Engineer: The site on this target, a surface-adhesin protein E-like domain-containing protein from a Deltaproteobacteria bacterium, mixes oily side chains with acidic ones. How does an antibody Fv cover the former without stranding the charges of the latter?

The target sequence is: MPTGQAIIFLVLELMYPAWERISTEDWRSYAGSEFGLYQYDARDVHCLSNTNVRVRQKLVLSDRGRANLVKEFGSEYEKAKEIIVIREIDCPAKRICILGLTYVGDEGRVIKRESYESIEWDVITPDSVDAVLYHAICEGNGLTHK

The starting heavy-chain and light-chain variable domains are: VH: QVQLQESGPGLVAPSQSLSITCTVSGFMLFLYTVNWVRQPPGKGLEWLGMISRFNRTSYNSALKSRLSISKDNSKSQVFLKMNSLHTDDTARYYCARLENNHAYYWGQGTTVTVSS VL: DIVLTQSPASLSASVGETVTITCRASGNIDDDLAWYQQKQGKSPQLLVYYADNLADGVPSRFSGSGSGTQYSLKINSLQPDDFGSYYCQHNYNDIWTFGGGTKLEIK

This is the structural model for those sequences.
């Protein structure tokens, strides 16, 4: 940590701790693309078993991301702000899937929700964006050992 | 603009494995189905398989035991793996977005030659 | 699984002629049929979707027709650029099927 700047950082941390702890969501950015910013909710992590964890991921849409939705799916997506993705991680197996998508517009308005009953798993490859999520969720909570 | 681009090994020996990467741009991969199709020299199009937006896979039944399709939505990449190669697997390999919404896109294809 | 049978397998014609290529499905496909053109050394390009809808930028001398199990692609007044291969295609329940193709060659 920089010694010359430590006082400023400490004051900022002390000023904000209480209301951040009350928040029901803690969206942390971890990747970006031309279509927007990828985040996960660090406070909405649900351990389903000793091995499997469910977490919400979102794509905060850029203007290009929104334009792509409108072009492909129609004008009802003109107000789209984000796409929320429900992920499940099998931590020991290093596998991840998608359980559903929610397209969200202004003021949290749901434009469309999609879910699947059948789950298809992807291997989490090293140096992928999903690997960053895996490390934060599975390794941070000690879920990688069987 | 929507683009798909295949990258493969070019030349592979029989009995080894083939790995091809499809890199997409101009659309959000996690919203679409991507197909793999091959074409042997001088012959027709042969569907290999697909991966849906929810990671469901489906394969050509004659090739299913040798095929694996996966993707990484955050890298905008789709992967084809084929094991136990034969010289008959020599073909141009395409990835394609073939949705029933009249917006169909093909990659340029990559040629794979299986030879000793 | 649906099987698509194209005919003829090859066809020779002159510039200015009209040709018809057929595609027969092994069961009813409810007009869910696409036609592709593939020129030598190029990727396939969509011509027709849902049996009779022309894709963007396709000349009006191309037309699709048919219903049930019988479908056709008609090319009026052939141009030099129309020679190549043509494929029909259907998909249902995550299975994608191509016809065997028709090579259209200059006479």
């Amino acid at each position: 940590m920089p010694t010359g700047q430590a006082i400023i950082f400490l004051v900022l941390e002390l000023m904000y701790p209480a209301w951040e702890r009350i928040s029901t969501e803690d969206w942390r950015s971890y990747a970006g693309s031309e279509f927007g910013l990828y985040q996960y909710d660090a406070r909405d992590v649900h351990c389903l078993s000793n091995t499997n964890v469910r977490v919400r991921q979102k794509l905060v849409l850029s203007d290009r991301g929104r334009a792509n939705l409108v072009k492909e799916f129609g004008s009802e997506y003109e107000k789209a702000k984000e796409i929320i993705v429900i992920r499940e991680i099998d931590c020991p197996a290093k596998r991840i899937c998608i359980l559903g998508l929610t397209y969200v517009g202004d003021e949290g308005r749901v434009i469309k929700r999609e879910s699947y009953e059948s789950i298809e798993w992807d291997v989490i490859t090293p140096d992928s964006v999903d690997a960053v999520l895996y490390h934060a969720i599975c390794e941070g909570n000690g879920l990688t050992h069987k | 603009q929507v683009q798909l681009q295949e990258s493969g090994p070019g030349l592979v020996a029989p009995s080894q494995s083939l790995s091809i990467t499809c890199t997409v741009s101009g659309f959000m991969l996690f919203l679409y189905t991507v197909n793999w199709v091959r074409q042997p020299p001088g012959k027709g199009l042969e569907w290999l398989g697909m991966i849906s937006r929810f990671n469901r896979t489906s394969y050509n039944s004659a090739l299913k035991s040798r095929l694996s399709i996966s993707k990484d939505n955050s890298k905008s990449q789709v992967f084809l793996k084929m094991n136990s190669l034969h010289t008959d697997d020599t073909a141009r390999y395409y990835c394609a977005r073939l949705e029933n919404n009249h917006a169909y896109y093909w990659g340029q294809g990559t040629t794979v030659t299986v030879s000793s | 699984d649906i099987v698509l049978t194209q005919s003829p397998a090859s066809l020779s014609a002159s510039v200015g002629e009209t040709v018809t290529i057929t595609c027969r499905a092994s069961g009813n496909i409810d007009d869910d049929l696409a036609w592709y053109q593939q020129k030598q050394g190029k990727s396939p390009q969509l011509l027709v979707y849902y049996a009779d809808n022309l894709a963007d930028g396709v000349p009006s001398r191309f037309s699709g027709s048919g219903s049930g199990t019988q479908y056709s692609l008609k090319i009026n007044s052939l141009q030099p650029d129309d020679f190549g291969s043509y494929y029909c295609q259907h998909n249902y329940n995550d299975i994608w099927t191509f016809g065997g193709g028709t090579k259209l060659e200059i006479k």

Analyst: All structures and binding changes here are computed by a model, not measured. Numbering runs sequentially along each chain. Each round is compared with the parent sequence, the best design so far. The starting Fv has no reliable pose, so its contacts are unknown.

Engineer: Begin in CDR-H1. Is predicted binding gained or reduced with heavy-chain F27M?

Analyst: Reduced. A flexible thioether replaces an aromatic ring, but the placement stays uncertain, so contacts offer no explanation.

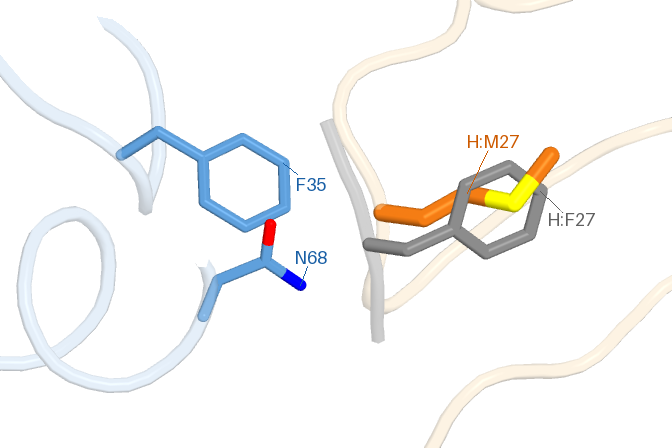
Heavy-chain F27M with target F35 and N68; close-ups show the old side chain in gray, the new in orange and target residues in blue. These views use one predicted model apiece and draw its polar contacts as dashes; the text counts only contacts that most of the models share.

Engineer: Is modelled binding worse or better with heavy-chain R53G, in CDR-H2?

Analyst: Worse. Glycine gives up a positive charge and loosens the backbone. Either might matter, but no dependable pose emerges.

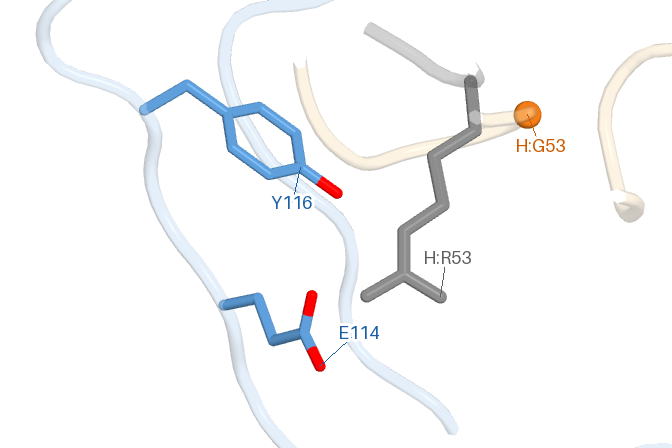
Heavy-chain R53G with target E114 and Y116.

Engineer: True or false: heavy-chain R97L, in CDR-H3, is predicted to bind less tightly than the parent sequence.

Analyst: True. Losing a cation may be costly against an acidic site, though the complex is too uncertain to show it.

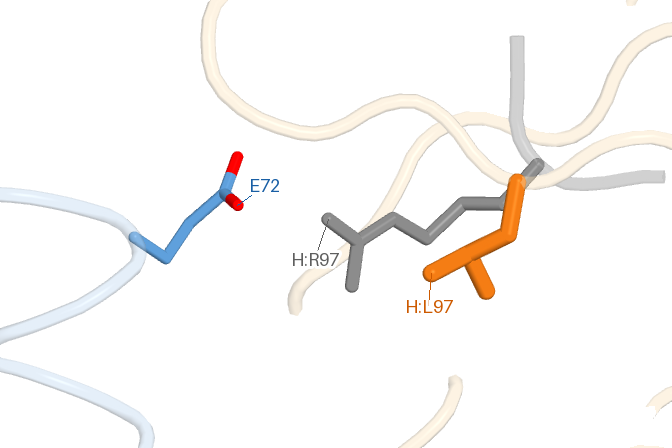
Heavy-chain R97L with target E72.

Engineer: Tell me whether combining heavy-chain R53Y, F54L and N55R in CDR-H2 gains or loses predicted affinity.

Analyst: It loses affinity. The charge moves along the loop and so does the ring. The pose remains unresolved, and no single mutation can be blamed.

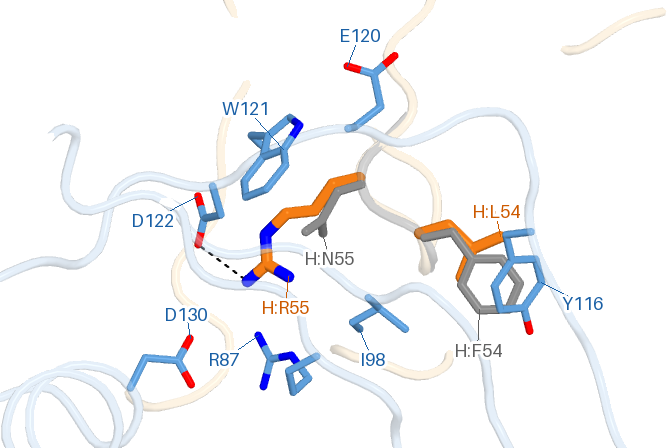
Heavy-chain F54L and N55R with target residues including I98, Y116, E120 and D122.

Engineer: Back in CDR-H1, is computed binding gained or reduced with heavy-chain F30V?

Analyst: Reduced. Valine is still hydrophobic but has less reach. With no settled pose, lost packing is only a guess.

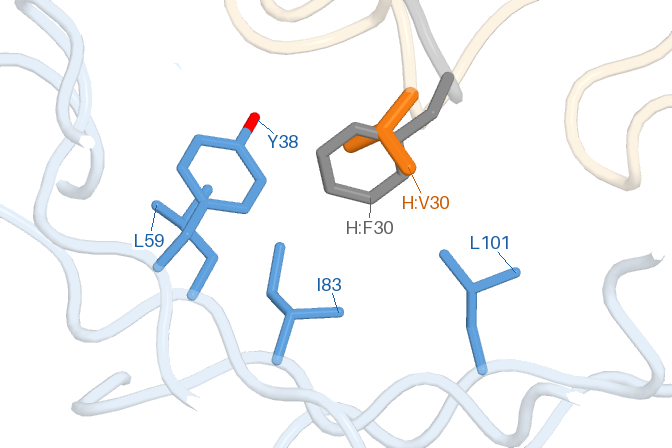
Heavy-chain F30V with target Y38, L59, I83 and L101.

Engineer: Heavy-chain F30Y keeps the ring and adds a hydroxyl. Is predicted binding worse or better?

Analyst: Worse, again without a trustworthy pose. Together with valine, this suggests the position favors a side chain both large and nonpolar.

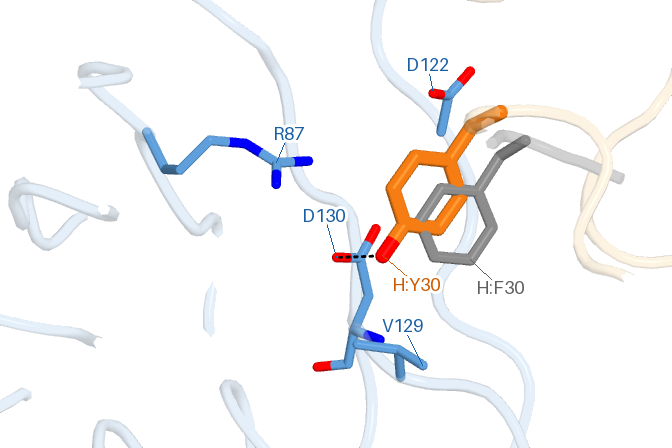
Heavy-chain F30Y with target R87, D122, V129 and D130, the old binder overlaid on the new pose.

Engineer: True or false: heavy-chain G26V, also in CDR-H1, binds less tightly in the model.

Analyst: True. Valine may restrict a backbone shape that glycine allows, but there is no firm interface to inspect.

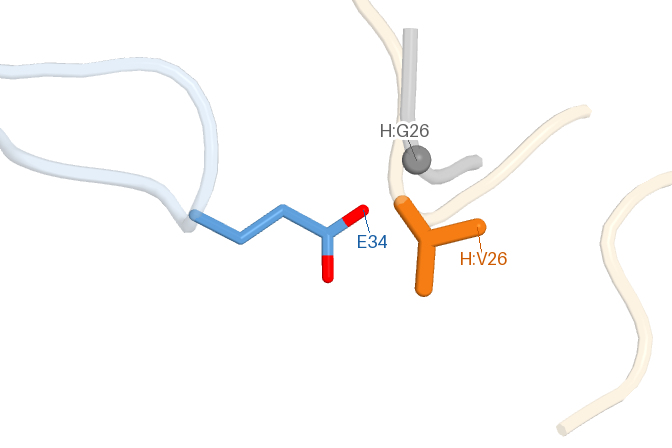
Heavy-chain G26V with target E34, the old binder overlaid on the new pose.

Engineer: Tell me whether heavy-chain L31K, R53Y and T57R, spanning CDR-H1 and CDR-H2, together gain or lose expected affinity.

Analyst: They lose it. Extra positive charge is apparently not enough, even at this acidic site. The placement is still doubtful, and the mutations' effects can't be separated.

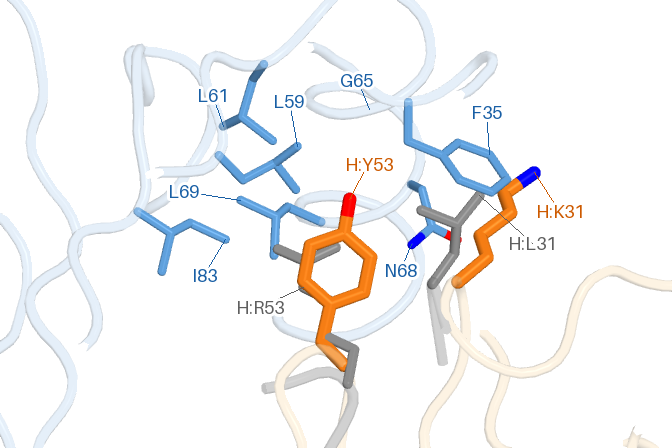
Heavy-chain L31K and R53Y with target residues including F35, L59, L69 and I83, the old binder overlaid on the new pose.

Engineer: Is predicted binding gained or reduced with heavy-chain R53H?

Analyst: Reduced, with the pose still undefined. Histidine is shorter and mostly neutral. Every replacement here so far accompanies a loss, which may reflect a need for arginine's reach and charge.

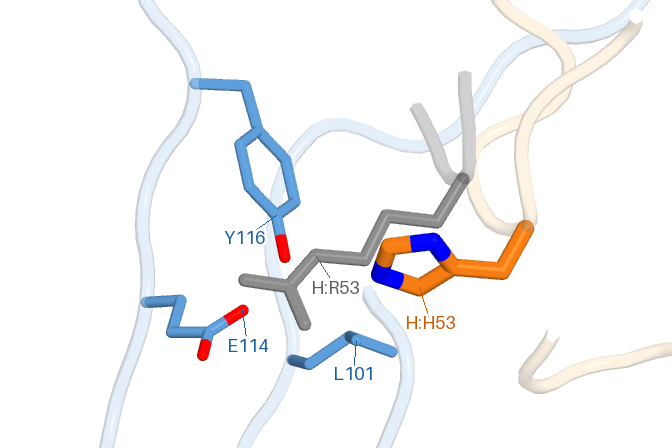
Heavy-chain R53H with target L101, E114 and Y116.

Engineer: Is computed binding worse or better with the same swap in CDR-H3, heavy-chain R97H?

Analyst: Worse. Like leucine, histidine lacks a dependable positive charge. That is a plausible cause, though no credible pose confirms it.

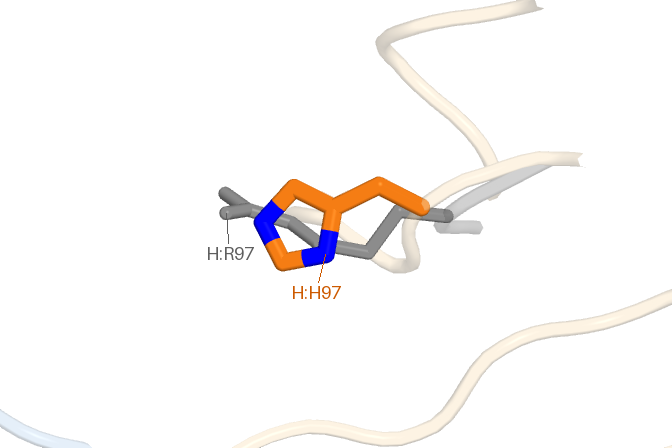
Heavy-chain R97H, the old binder overlaid on the new pose, with no target residue close enough to draw.

Engineer: True or false: heavy-chain N55S, in CDR-H2, is predicted to bind less tightly than the parent sequence.

Analyst: False; it is predicted to bind far more tightly, and a defined pose appears. The serine rests against target E120 and hydrogen-bonds to target D122. Its short side chain may fit this acidic loop better than asparagine's amide. This becomes the parent sequence.

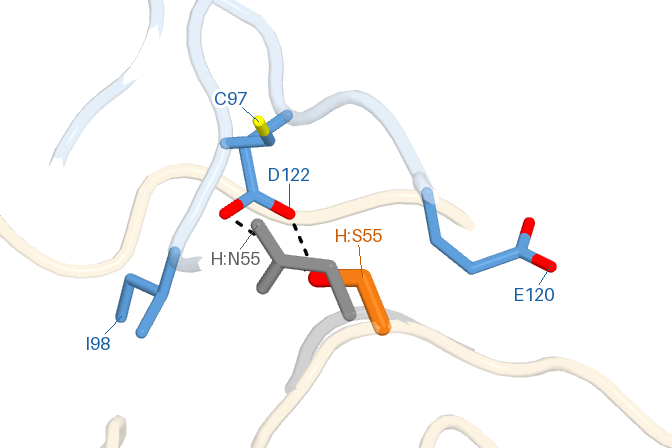
Heavy-chain N55S with target C97, I98, E120 and D122.

Engineer: Heavy-chain Y32, in CDR-H1, lies against target E72 and F73. Tell me whether Y32V gains or loses modelled affinity.

Analyst: It gains a great deal, and is carried forward. Valine only grazes target E72, but contacts form elsewhere. The backbone of heavy-chain M28 hydrogen-bonds to target N68, heavy-chain L31 meets target L69, and heavy-chain framework D72 meets target V123. Perhaps tyrosine, with its projecting hydroxyl, keeps the surrounding residues from seating well.

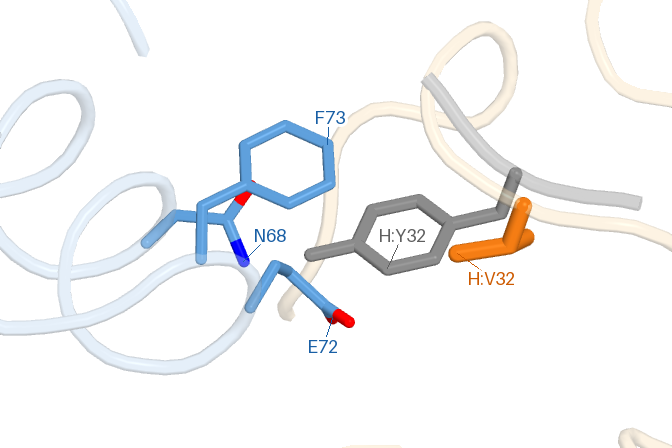
Heavy-chain Y32V with target N68, E72 and F73.

Engineer: Heavy-chain E99, in CDR-H3, makes no lasting target contact. Is predicted binding gained or reduced with E99Q?

Analyst: Neither; it's about unchanged. Glutamine just brushes target K71, so this position seems too peripheral for its charge to matter much. The parent sequence stays.

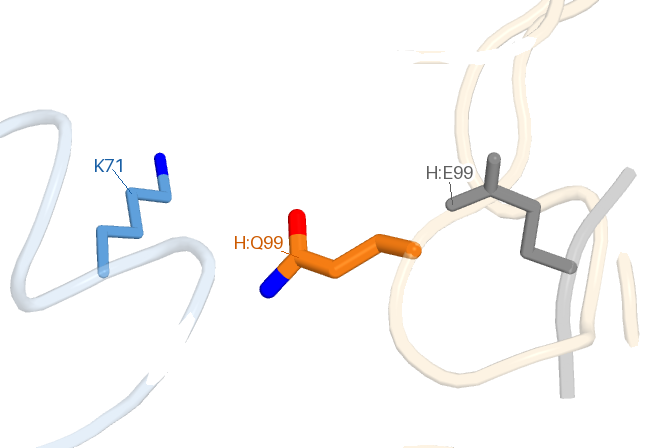
Heavy-chain E99Q with target K71, the old binder overlaid on the new pose.

Engineer: Heavy-chain F27 skims target F35, N68 and E72. Heavy-chain F30 packs against target I83, I98 and L101, and heavy-chain R97 forms a salt bridge with target E72. Is predicted binding worse or better with F27Y, F30D and R97K together?

Analyst: Far worse, and the pose shifts. The tyrosine lies against target N68 and K71, the lysine keeps the salt bridge, and the aspartate hydrogen-bonds to target Y38 in place of the hydrophobic packing.

Heavy-chain R53 picks up target F73 and L101, and heavy-chain F54 trades target Y116 for I83. Heavy-chain M28 loses target G65, and heavy-chain S55 loses target E120. I suspect the aspartate, since a carboxylate suits an oily patch poorly and the other replacements for F30 also fare worse, but this round doesn't isolate it.

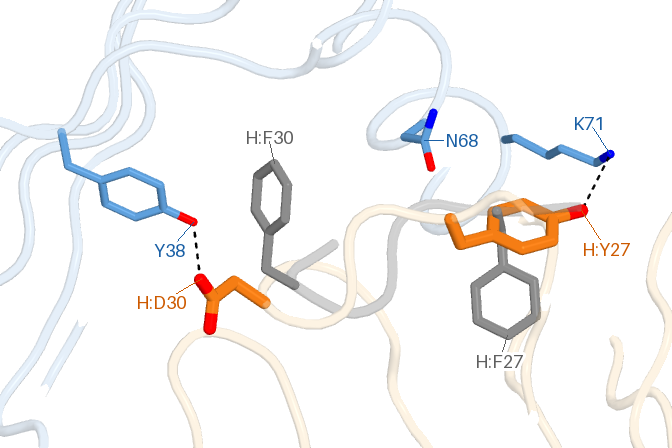
Heavy-chain F30D and F27Y with target Y38, N68 and K71, the old binder overlaid on the new pose.

Engineer: Heavy-chain F54, in CDR-H2, sits against target I98, L101 and Y116. True or false: F54M is expected to bind less tightly.

Analyst: False; predicted binding is roughly equal. Methionine keeps target I98 and Y116 while losing L101, so a long nonpolar side chain seems able to stand in for the ring. The parent sequence keeps phenylalanine.

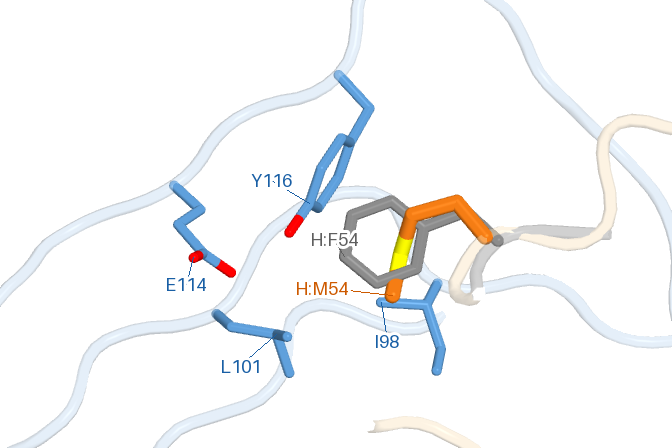
Heavy-chain F54M with target I98, L101, E114 and Y116.

Engineer: Heavy-chain A103, in CDR-H3, has no stable contact with the target. Tell me whether A103L gains or loses computed affinity.

Analyst: It loses affinity. Leucine finds no stable partner either, so contacts don't explain the drop. The added bulk might disturb the antibody's own loop.

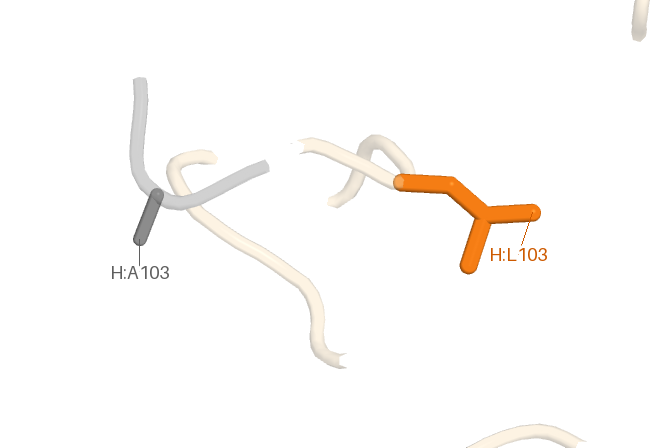
Heavy-chain A103L, the old binder overlaid on the new pose, with no target residue close enough to draw.

Engineer: Heavy-chain V32 only grazes target E72, while heavy-chain T57 and E99 have no persistent contacts. Is predicted binding gained or reduced with V32F, T57K and E99Q together?

Analyst: Gained, and all are kept. Phenylalanine lies against target E72 and F73, lysine lightly touches target E120 and W121, and glutamine has no lasting partner. Heavy-chain F30 adds target L59, although the hydrogen bond from heavy-chain M28 to target N68 and the contact of heavy-chain L31 with target L69 disappear.

A ring is evidently tolerated at position 32, so tyrosine's drawback may be its hydroxyl. The lysine could also help beside an acidic loop. E99Q alone makes little difference, but the credit can't be assigned within this combination.

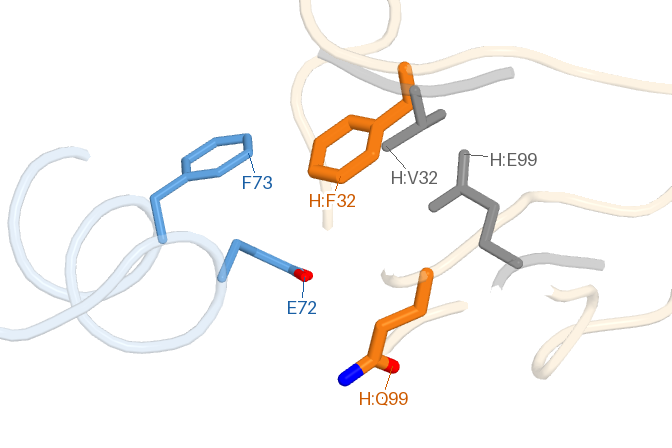
Heavy-chain V32F and E99Q with target E72 and F73.

Engineer: Which design comes out best overall?

Analyst: That one, with heavy-chain Y32F, N55S, T57K and E99Q relative to the start and no light-chain mutations. It is predicted to bind far better than the starting Fv, with a confidently modelled interface.

Its sequence is: VH: QVQLQESGPGLVAPSQSLSITCTVSGFMLFLFTVNWVRQPPGKGLEWLGMISRFSRKSYNSALKSRLSISKDNSKSQVFLKMNSLHTDDTARYYCARLQNNHAYYWGQGTTVTVSS VL: DIVLTQSPASLSASVGETVTITCRASGNIDDDLAWYQQKQGKSPQLLVYYADNLADGVPSRFSGSGSGTQYSLKINSLQPDDFGSYYCQHNYNDIWTFGGGTKLEIK

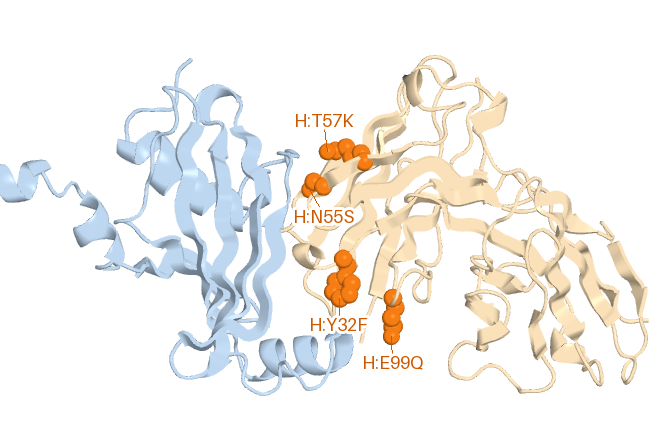
The whole final complex, target in pale blue and binder in pale orange, with side chains that differ from the start as orange spheres.

Engineer: What does this target want from a binder?

Analyst: The predictions favor a nonpolar center supplied by the heavy chain. Its F30 covers target L59, I98 and L101, and its F54 covers target I98, L101, S115 and Y116, with methionine about as good at 54. Heavy-chain M28, L31 and F32 extend the packing across target F35, L69, F73 and Y103.

Around that center, they favor well-placed polar partners. Heavy-chain R53 and R97 form salt bridges with target E114 and E72 respectively, the small heavy-chain S55 hydrogen-bonds to target D122, and heavy-chain R56 to target Y116. The backbone of heavy-chain G26 bonds to target N68. Heavy-chain framework residues 71 to 75 add hydrogen bonds along the target stretch from D122 to D130, though no round tests them.

The predictions argue against shrinking heavy-chain F30 or making it polar, and against neutral replacements for heavy-chain R53 and R97, although much of that evidence comes from uncertain poses. They also disfavor heavy-chain tyrosine at 32, asparagine at 55, methionine at 27, valine at 26 and leucine at 103.